# Side-chain changes in a minibinder against a putative transposase domain

The target is the putative gypsy type transposase domain-containing protein from Acereae.

Target sequence: MSGIPKSVELRAPLGCERADWDIPEWTCFYEYTLRLGFRFPVPELVCRLLKYFDLAPGQLMPNSWRILLSLTVLQETHNIRFGLGCVLHNYYLKEHVGDQGRYILTPRNFAKRLITDTTTNHRFWKDTYFFAKGPPIDGP

Starting binder sequence: SKEEAEEFLKNFADNFPDVLPTMMEVAKEADKKGEFTYKTLRKIAKKKLKNHQEMFDAYREFMAAQ

A model of the two together, with the target as the first chain:
């Protein structure tokens, strides 16, 4: 898998394992996040968001990851560092109506021209996942 | 102060009002190409945000002074 450092170990789920299981030392990621081109370790902004809300990576809907990728590109391309406060000033997390326990990063009302949903449909994105072990993804 | 710096960071989008709308245009272009990936977004963003470099330089200098 491209972009994975050697210190990060990957494995496929066992037949009995589910993406929402709490497996010590292992963190579940959907394959979708790799297809976007996120690298390990994941960006600090993503880690801080997940820790602040006490979320596993799989609890962010694909559009949330697309928004975070766009902000990451902006940070890295122009040497800018957004704080979590900047993100939360402009977005909030909204629980997905049909997918309890999963969240969409949603623009606040006054922030009409922020990065939002795109037209790409990611049906069946929950069918493909893997487990990763290694820093900094060992946190909450 | 730390709280003043955090308040400034919270208002980045308000202080640089064209930046996030431009990144939305970048995201839309990548999606239209069917290539919503880090590599494609980076390529388009460098082109579309080329003229914002002075604002980014000023922002970095402000952050370094904190």
């Amino acid at each position: 898998m491209s972009g994975i450092p050697k210190s990060v170990e990957l494995r496929a789920p066992l037949g009995c394992e589910r993406a929402d299981w709490d497996i010590p030392e292992w963190t579940c990621f959907y394959e979708y996040t790799l297809r976007l081109g996120f690298r390990f370790p994941v960006p600090e902004l993503v880690c801080r968001l997940l820790k602040y809300f006490d979320l596993a990576p799989g609890q962010l809907m694909p559009n949330s990851w697309r928004i975070l990728l766009s902000l990451t590109v902006l940070q890295e391309t122009h040497n800018i560092r957004f704080g979590l406060g900047c993100v939360l000033h402009n977005y909030y997390l909204k629980e997905h109506v049909g997918d309890q326990g999963r969240y969409i990063l949603t623009p606040r009302n006054f922030a009409k021209r922020l990065i939002t949903d795109t037209t790409t449909n990611h049906r069946f994105w929950k069918d493909t996942y893997f487990f990763a072990k290694g820093p900094p993804i060992d946190g909450p | 102060s730390k709280e003043e710096a955090e308040e400034f960071l919270k208002n980045f989008a308000d202080n640089f009002p064209d930046v996030l709308p431009t990144m939305m245009e970048v995201a839309k272009e990548a999606d239209k190409k069917g290539e919503f990936t880090y590599k494609t977004l980076r390529k388009i963003a460098k082109k579309k945000l080329k003229n914002h470099q002075e604002m980014f330089d000023a922002y970095r200098e402000f952050m370094a002074a904190q």

All structures and binding outcomes here are predictions drawn from modeled interfaces, and none has been measured.

## Helical contacts around target Ile115, His78 and Leu69

The first variant changes binder Met24 to Glu and Arg42 to Tyr. Met24, in helix 2, rests against target Ile115 and Thr116, while Arg42, in helix 3, grazes target Val73 and Thr77. For binding to the target, the pair is predicted to be strongly detrimental. No reliable complex emerges. A carboxylate plausibly suits the Ile115 surface poorly, although this variant cannot separate the two changes.

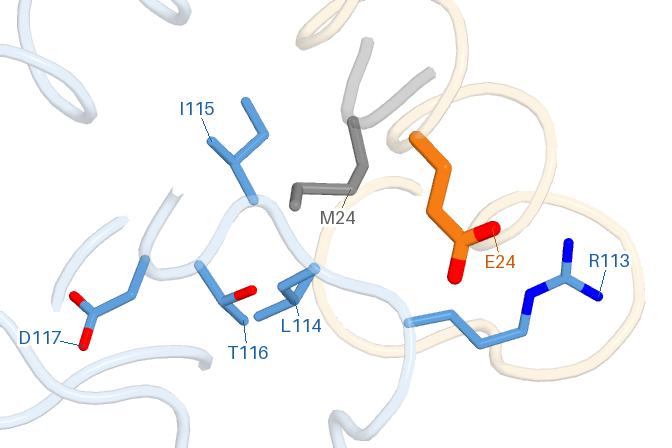
Met24 to Glu overlaid on the earlier pose near target Ile115 and Thr116, with the old side chain gray, the new one orange and target residues blue. These views use one predicted model apiece and draw its polar contacts as dashes; the description keeps to bonds found in a majority of the models.

The next variant changes Ala45 to Asn and Arg60 to Tyr. Ala45, in helix 3, lightly touches target Val73 and His78. Arg60, in helix 4, hydrogen-bonds to the backbone of target His78 and lies against Asn79. Affinity is expected to sink far below that of the parent sequence, meaning the best design so far. The binder's placement becomes uncertain, perhaps through crowding at position 45 or loss of the arginine's hydrogen bond.

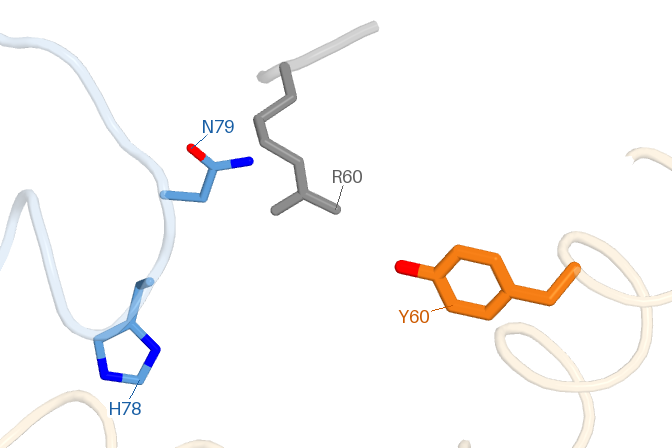
Arg60 to Tyr overlaid on the earlier pose beside target His78 and Asn79.

Lys10 to Ile is paired with Tyr38 to Gln. Lys10, in helix 1, contacts target Gly85. Tyr38, in helix 3, covers target Gly37, Leu69 and Val73, hydrogen-bonds to Glu76 and shares a backbone hydrogen bond with Leu36. Where these changes are made, predicted affinity drops steeply, and no convincing binding mode remains. Glutamine could keep the backbone bond but lacks the ring's broad surface, which may contribute to the loss.

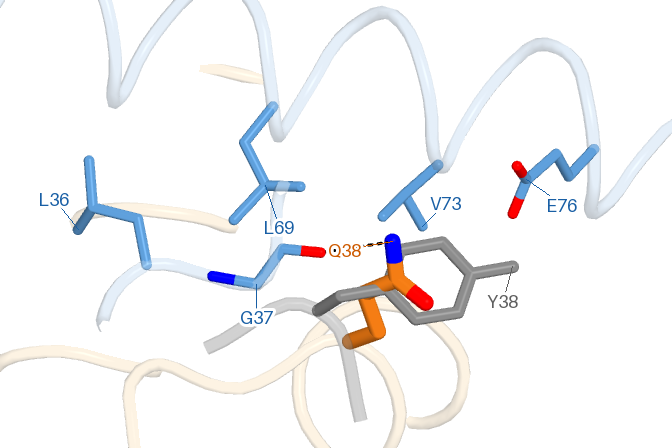
Tyr38 to Gln among target Leu36, Gly37, Leu69, Val73 and Glu76.

Met24 to Glu is now made alone, replacing the side chain that lies on target Ile115 and Thr116. The variant is modeled as a severely compromised binder with no dependable placement. This change is therefore sufficient for a large loss, probably because glutamate is costly to strip of water and cannot reproduce methionine's nonpolar packing.

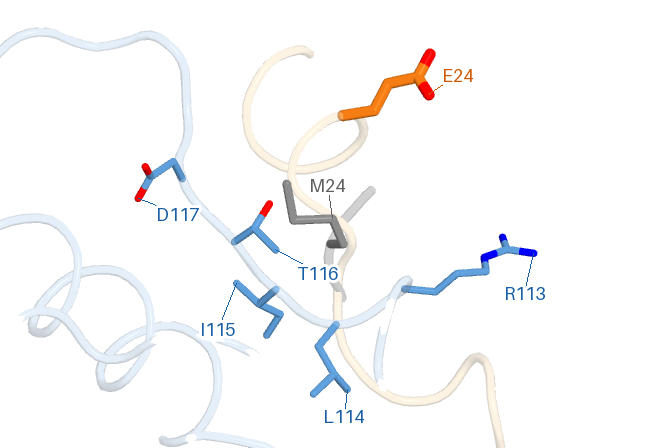
Met24 to Glu overlaid on the earlier pose along target Arg113 through Asp117.

## Helix 2, the connecting loop and helix 3

Two helix 2 changes come together, Met23 to Tyr and Asp31 to Glu. Met23 sits against target Ser70, Leu74 and Ile115. Asp31 forms a salt bridge with target Arg66, touches Thr118 and hydrogen-bonds to Thr120. The variant is predicted to be a worse binder than the parent sequence, and its contacts are unresolved. A rigid ring may fit less well than flexible methionine, or the longer acid may misalign the polar contacts.

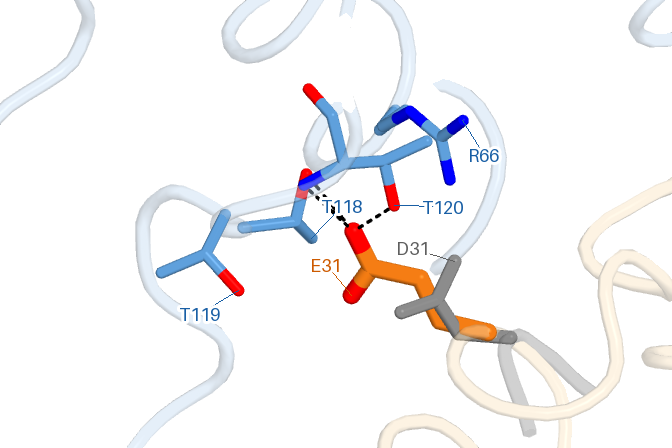
Asp31 to Glu near target Arg66, Thr118, Thr119 and Thr120.

Asp31 to Tyr replaces the same partner of target Arg66, this time alongside Thr37 to Met. Thr37, in the loop before helix 3, brushes target Arg35, Leu36 and Leu69. Following these changes, the modeled complex shows greatly impaired binding and no well-defined arrangement. Loss of the salt bridge is one possible cause, and added bulk in the loop is another.

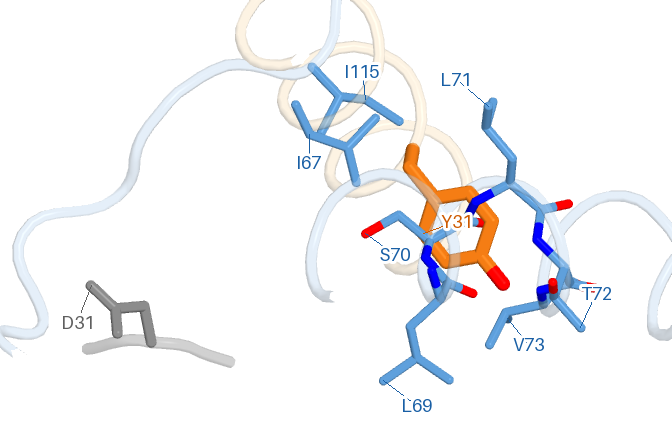
Asp31 to Tyr overlaid on the earlier pose, with target Leu69, Ser70, Val73 and Ile115.

Another variant combines Lys10 to Tyr, at the contact with target Gly85, and Thr37 to Leu, at the loop's light contact around target Leu36. The combination is predicted to be highly detrimental to binding. Both changes make a polar position more hydrophobic, but without a trustworthy complex there are no contacts to explain the result.

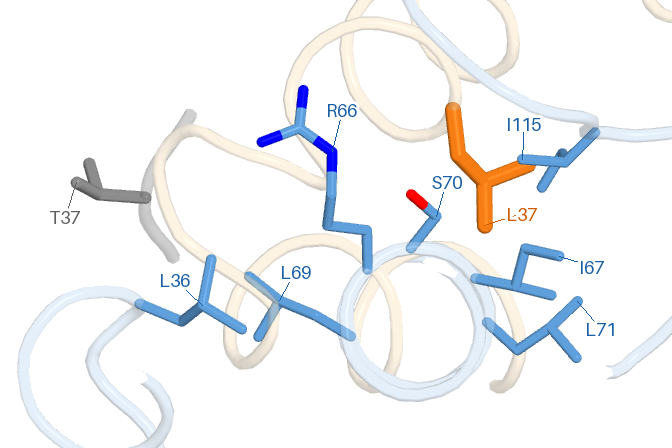
Thr37 to Leu overlaid on the earlier pose, with target Leu36, Arg66 and Leu69.

Within helix 3, Ala45 to His accompanies Leu49 to Tyr. Ala45 just reaches target Val73 and His78, and Leu49 leans on that same histidine. The variant's computed affinity falls far below that of the parent sequence, which is still the starting design. Its placement is unclear, but two larger side chains one turn apart may crowd target His78.

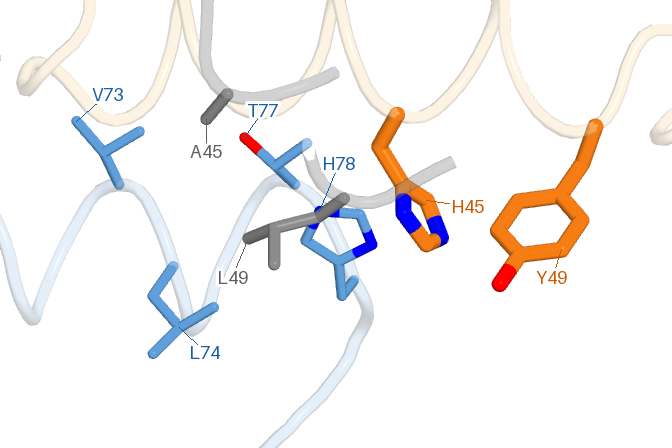
Ala45 to His and Leu49 to Tyr overlaid on the earlier pose near target Val73, Leu74, Thr77 and His78.

Pro21 to Lys is combined with Arg42 to Tyr. Pro21, in helix 2, contacts target Arg113, and Arg42 skims target Val73 and Thr77. With these changes, predicted affinity climbs, and both are carried forward. Tyr42 lies against target Glu76 and Thr77, whereas Lys21 hardly reaches target Arg113. Elsewhere, binder Phe16 gains target Phe82 and Cys86 as binder Phe12 leaves Phe82, and binder Phe56 takes over from Met23 on target Leu74. The new ring may supply a broader packing surface, and removing proline may steady helix 2, but the contributions are not separated.

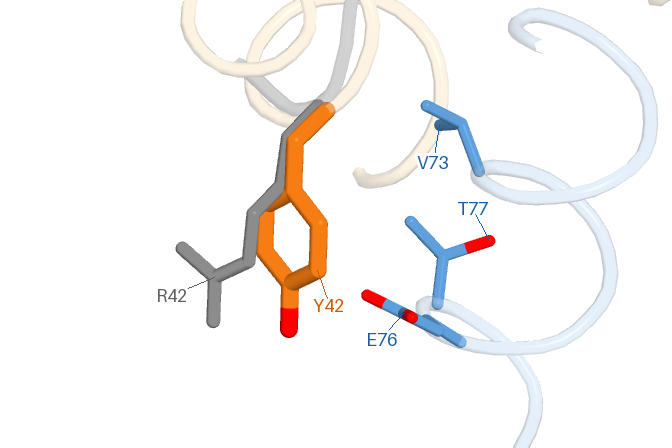
Arg42 to Tyr beside target Val73, Glu76 and Thr77.

On this new parent sequence, helix 2 receives Ala27 to Lys and Asp31 to His. Ala27 makes glancing contact with target Ser70, and Asp31 bonds to target Arg66 and Thr120. The variant is predicted to behave as a badly compromised binder, with no settled orientation. Adding a positive charge while removing a negative one plausibly disfavors the approach to target Arg66, and lysine may also be too long.

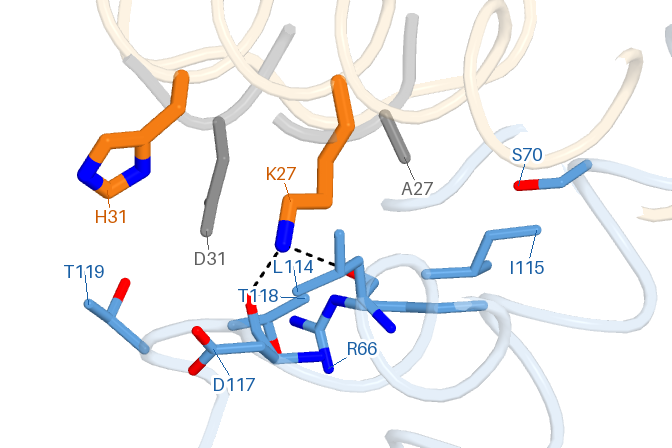
Asp31 to His and Ala27 to Lys near target Arg66, Ser70, Ile115 and Asp117.

Ser1 to Gly comes with Thr37 to Asn. The terminal Ser1 has no lasting target contact, and Thr37 sits at the fringe of target Arg35, Leu36 and Leu69. This variant is predicted to be a better binder than the parent sequence, and both changes are kept. Asn37 settles against target Leu36, binder Met23 regains target Leu74, and binder Arg60 reaches target Ile80. Asparagine may suit the loop's turn better than threonine, methionine or leucine, although an effect of Gly1 cannot be excluded.

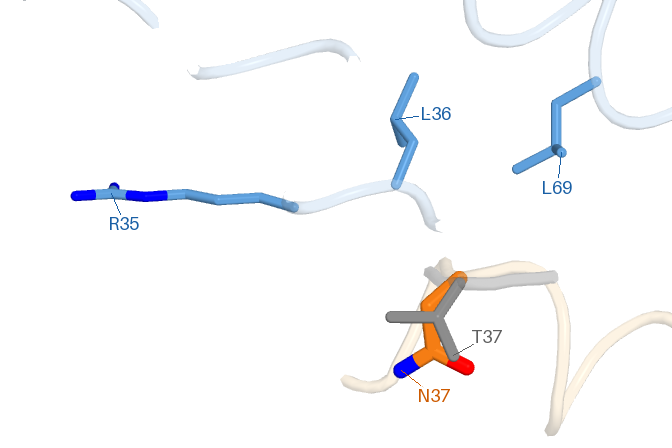
Thr37 to Asn beside target Arg35, Leu36 and Leu69.

## Nonpolar side chains facing target Asn90 and Leu69

The next changes are Leu20 to Tyr and Ala45 to Lys. Leu20, in helix 2, nestles against target Asn90 and Leu114, while Ala45 now grazes target Val73 and Thr77. After these changes, the complex shows sharply impaired binding in the prediction, and its geometry is uncertain. Either position may lack room for a larger, more polar side chain.

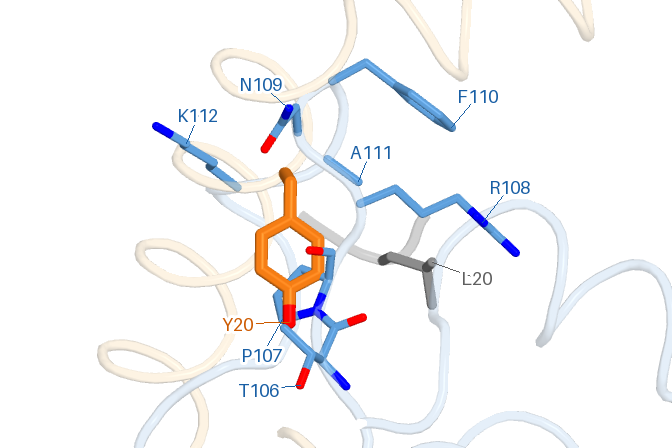
Leu20 to Tyr overlaid on the earlier pose, with target Thr106 through Lys112.

Phe36 to Asp is paired with Tyr38 to Phe. In the binder's loop, Phe36 contacts target Leu36, Arg66 and Leu69. Tyr38 still covers target Gly37, Leu69 and Val73 and hydrogen-bonds to Leu36 and Glu76. For target binding, the pair is computed to be very detrimental, leaving no credible complex. Aspartate removes a nonpolar ring, and phenylalanine lacks the hydroxyl for bonding to target Glu76, so either could be responsible.

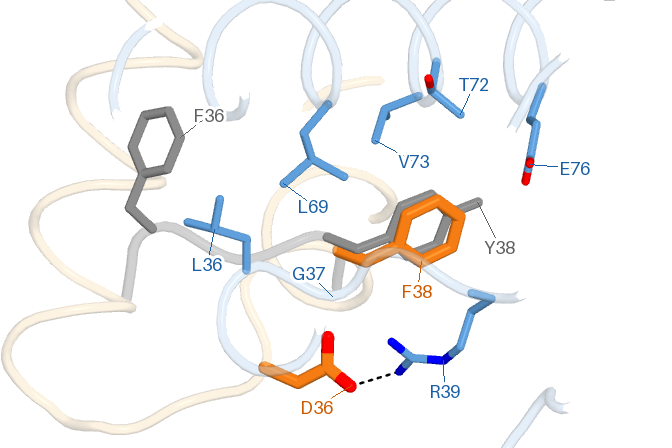
Tyr38 to Phe and Phe36 to Asp among target Leu36, Gly37, Leu69, Val73 and Glu76.

Leu20 to His alters only the side chain resting on target Asn90 and Leu114. Affinity is expected to fall far below that of the parent sequence. His20 does touch and hydrogen-bond to target Tyr91. Among other shifts, binder Phe16 trades target Leu74 for Asn90, and binder Arg60 trades target Ile80 for a bond to the Asn79 backbone. The new hydrogen bonds apparently do not repay the lost packing. A preference for an aliphatic residue here would also fit the Tyr20 variant.

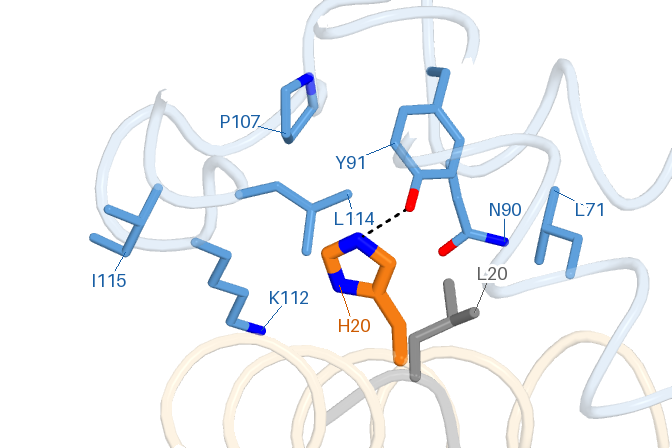
Leu20 to His near target Asn90, Tyr91, Lys112 and Leu114.

## Helix 1 along target Ile80 to Tyr91

Ala13 to Met lengthens a helix 1 residue that only brushes target His89. Where this change is made, modeled affinity rises, and Met13 joins the parent sequence. It reaches target Phe82, Cys86, Asn90 and Tyr91, while binder Phe16 gives up target Leu74, Phe82 and Cys86. Binder Lys10 now meets target His89, and binder Asp14 gains a hydrogen bond to that histidine and a salt bridge with target Lys112. The flexible methionine probably fills a largely nonpolar space beyond alanine's reach, seating the helix so that its polar neighbors also engage.

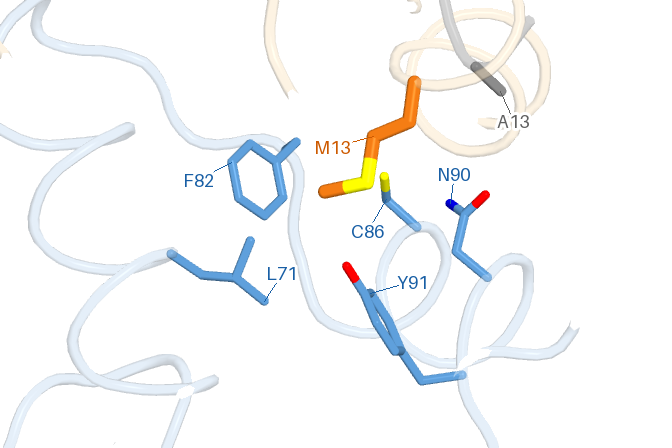
Ala13 to Met, with the earlier binder overlaid on the new pose, among target Leu71, Phe82, Cys86, Asn90 and Tyr91.

Phe12 to Val is then combined with Ala45 to Ile. Phe12, in helix 1, rests on target Ile80, and Ala45 remains at the edge of target Val73 and Thr77. The variant is modeled as a much weaker binder that cannot be placed reliably. Valine may leave a gap or isoleucine may crowd the target, and both are beta-branched residues that favor helices less.

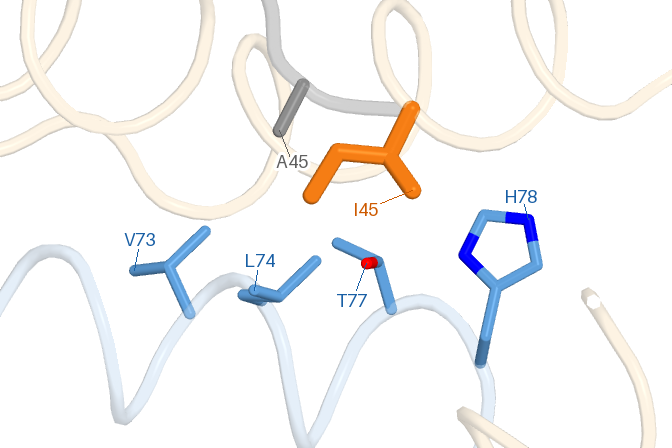
Ala45 to Ile overlaid on the earlier pose near target Val73, Leu74, Thr77 and His78.

## Aromatic residues along the target helix from Arg66 to Thr77

Tyr42 to Lys replaces the ring lying on target Glu76 and Thr77. The variant is predicted to be a far worse binder than the parent sequence. Lys42 only skims target Val73 and Thr77, much as the original arginine did. Binder Lys46 picks up target Thr77, among other gains, but Met13, Asp14 and Met24 lose contacts with target Phe82, His89 and Thr116, respectively. This surface seems to prefer a flat ring to a flexible cation, despite the nearby glutamate, which supports a role for Tyr42 in the earlier paired gain.

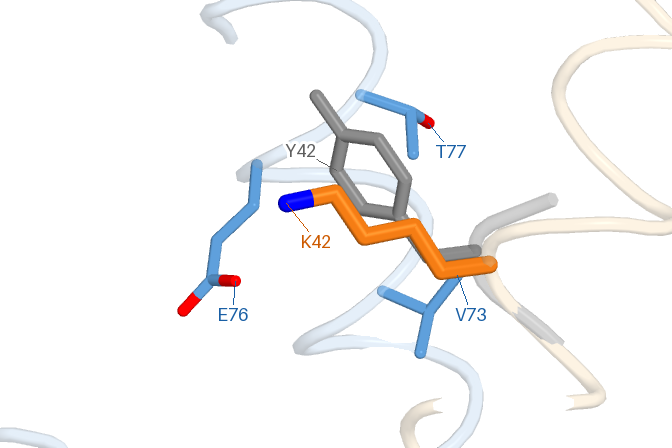
Tyr42 to Lys beside target Val73, Glu76 and Thr77.

Phe36 to Val shortens the loop residue that now spans target Arg66, Leu69 and Ile115. Following this change, predicted binding is severely impaired, and no clear binding mode is found. Nonpolar character alone appears insufficient. The site likely needs the ring's size and reach, which aspartate also lacks.

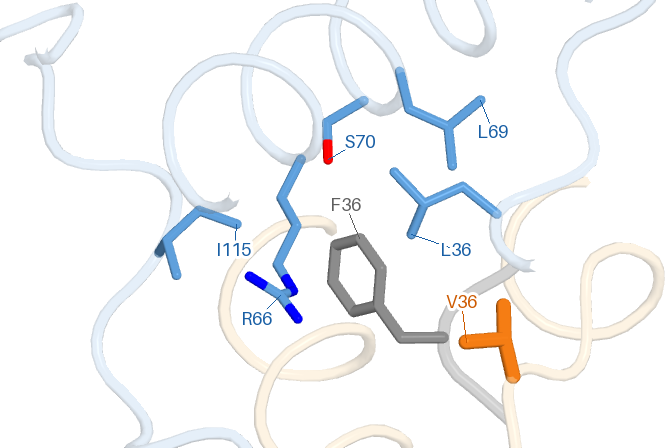
Phe36 to Val overlaid on the earlier pose near target Leu36, Arg66, Leu69 and Ile115.

## The whole interface

The best design carries Ser1 to Gly, Ala13 to Met, Pro21 to Lys, Thr37 to Asn and Arg42 to Tyr. It is predicted to bind far better than the starting design, with a confidently modeled interface.

Final binder sequence: GKEEAEEFLKNFMDNFPDVLKTMMEVAKEADKKGEFNYKTLYKIAKKKLKNHQEMFDAYREFMAAQ

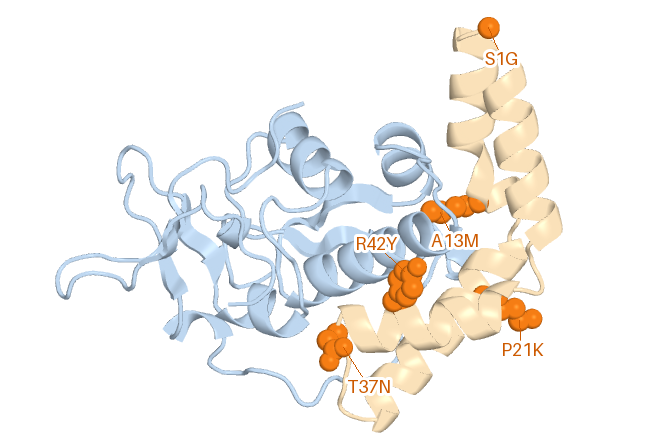
The final complex, with the target pale blue, the binder pale orange and side chains that differ from the start as orange spheres.

The predictions favor flexible nonpolar side chains on binder helices 1 and 2: methionine at 13 against target Phe82, Cys86 and Tyr91, leucine at 20, and methionine at 24 against target Leu114 and Thr116. They also favor aromatic rings at 36, against target Arg66 and Leu69, and at 42, against target Glu76 and Thr77. Single changes support each of these choices.

Paired changes argue more tentatively for tyrosine at 38, asparagine at 37 and a small residue at 45. Every variant replacing Asp31 also fares worse, but each carries a second change, and in the final model this aspartate sits near the like-charged target Asp117 without its original salt bridge. The clearest things to avoid, according to the predictions, are an acid at 24, a polar ring at 20, a small side chain at 36 and a flexible positive charge at 42.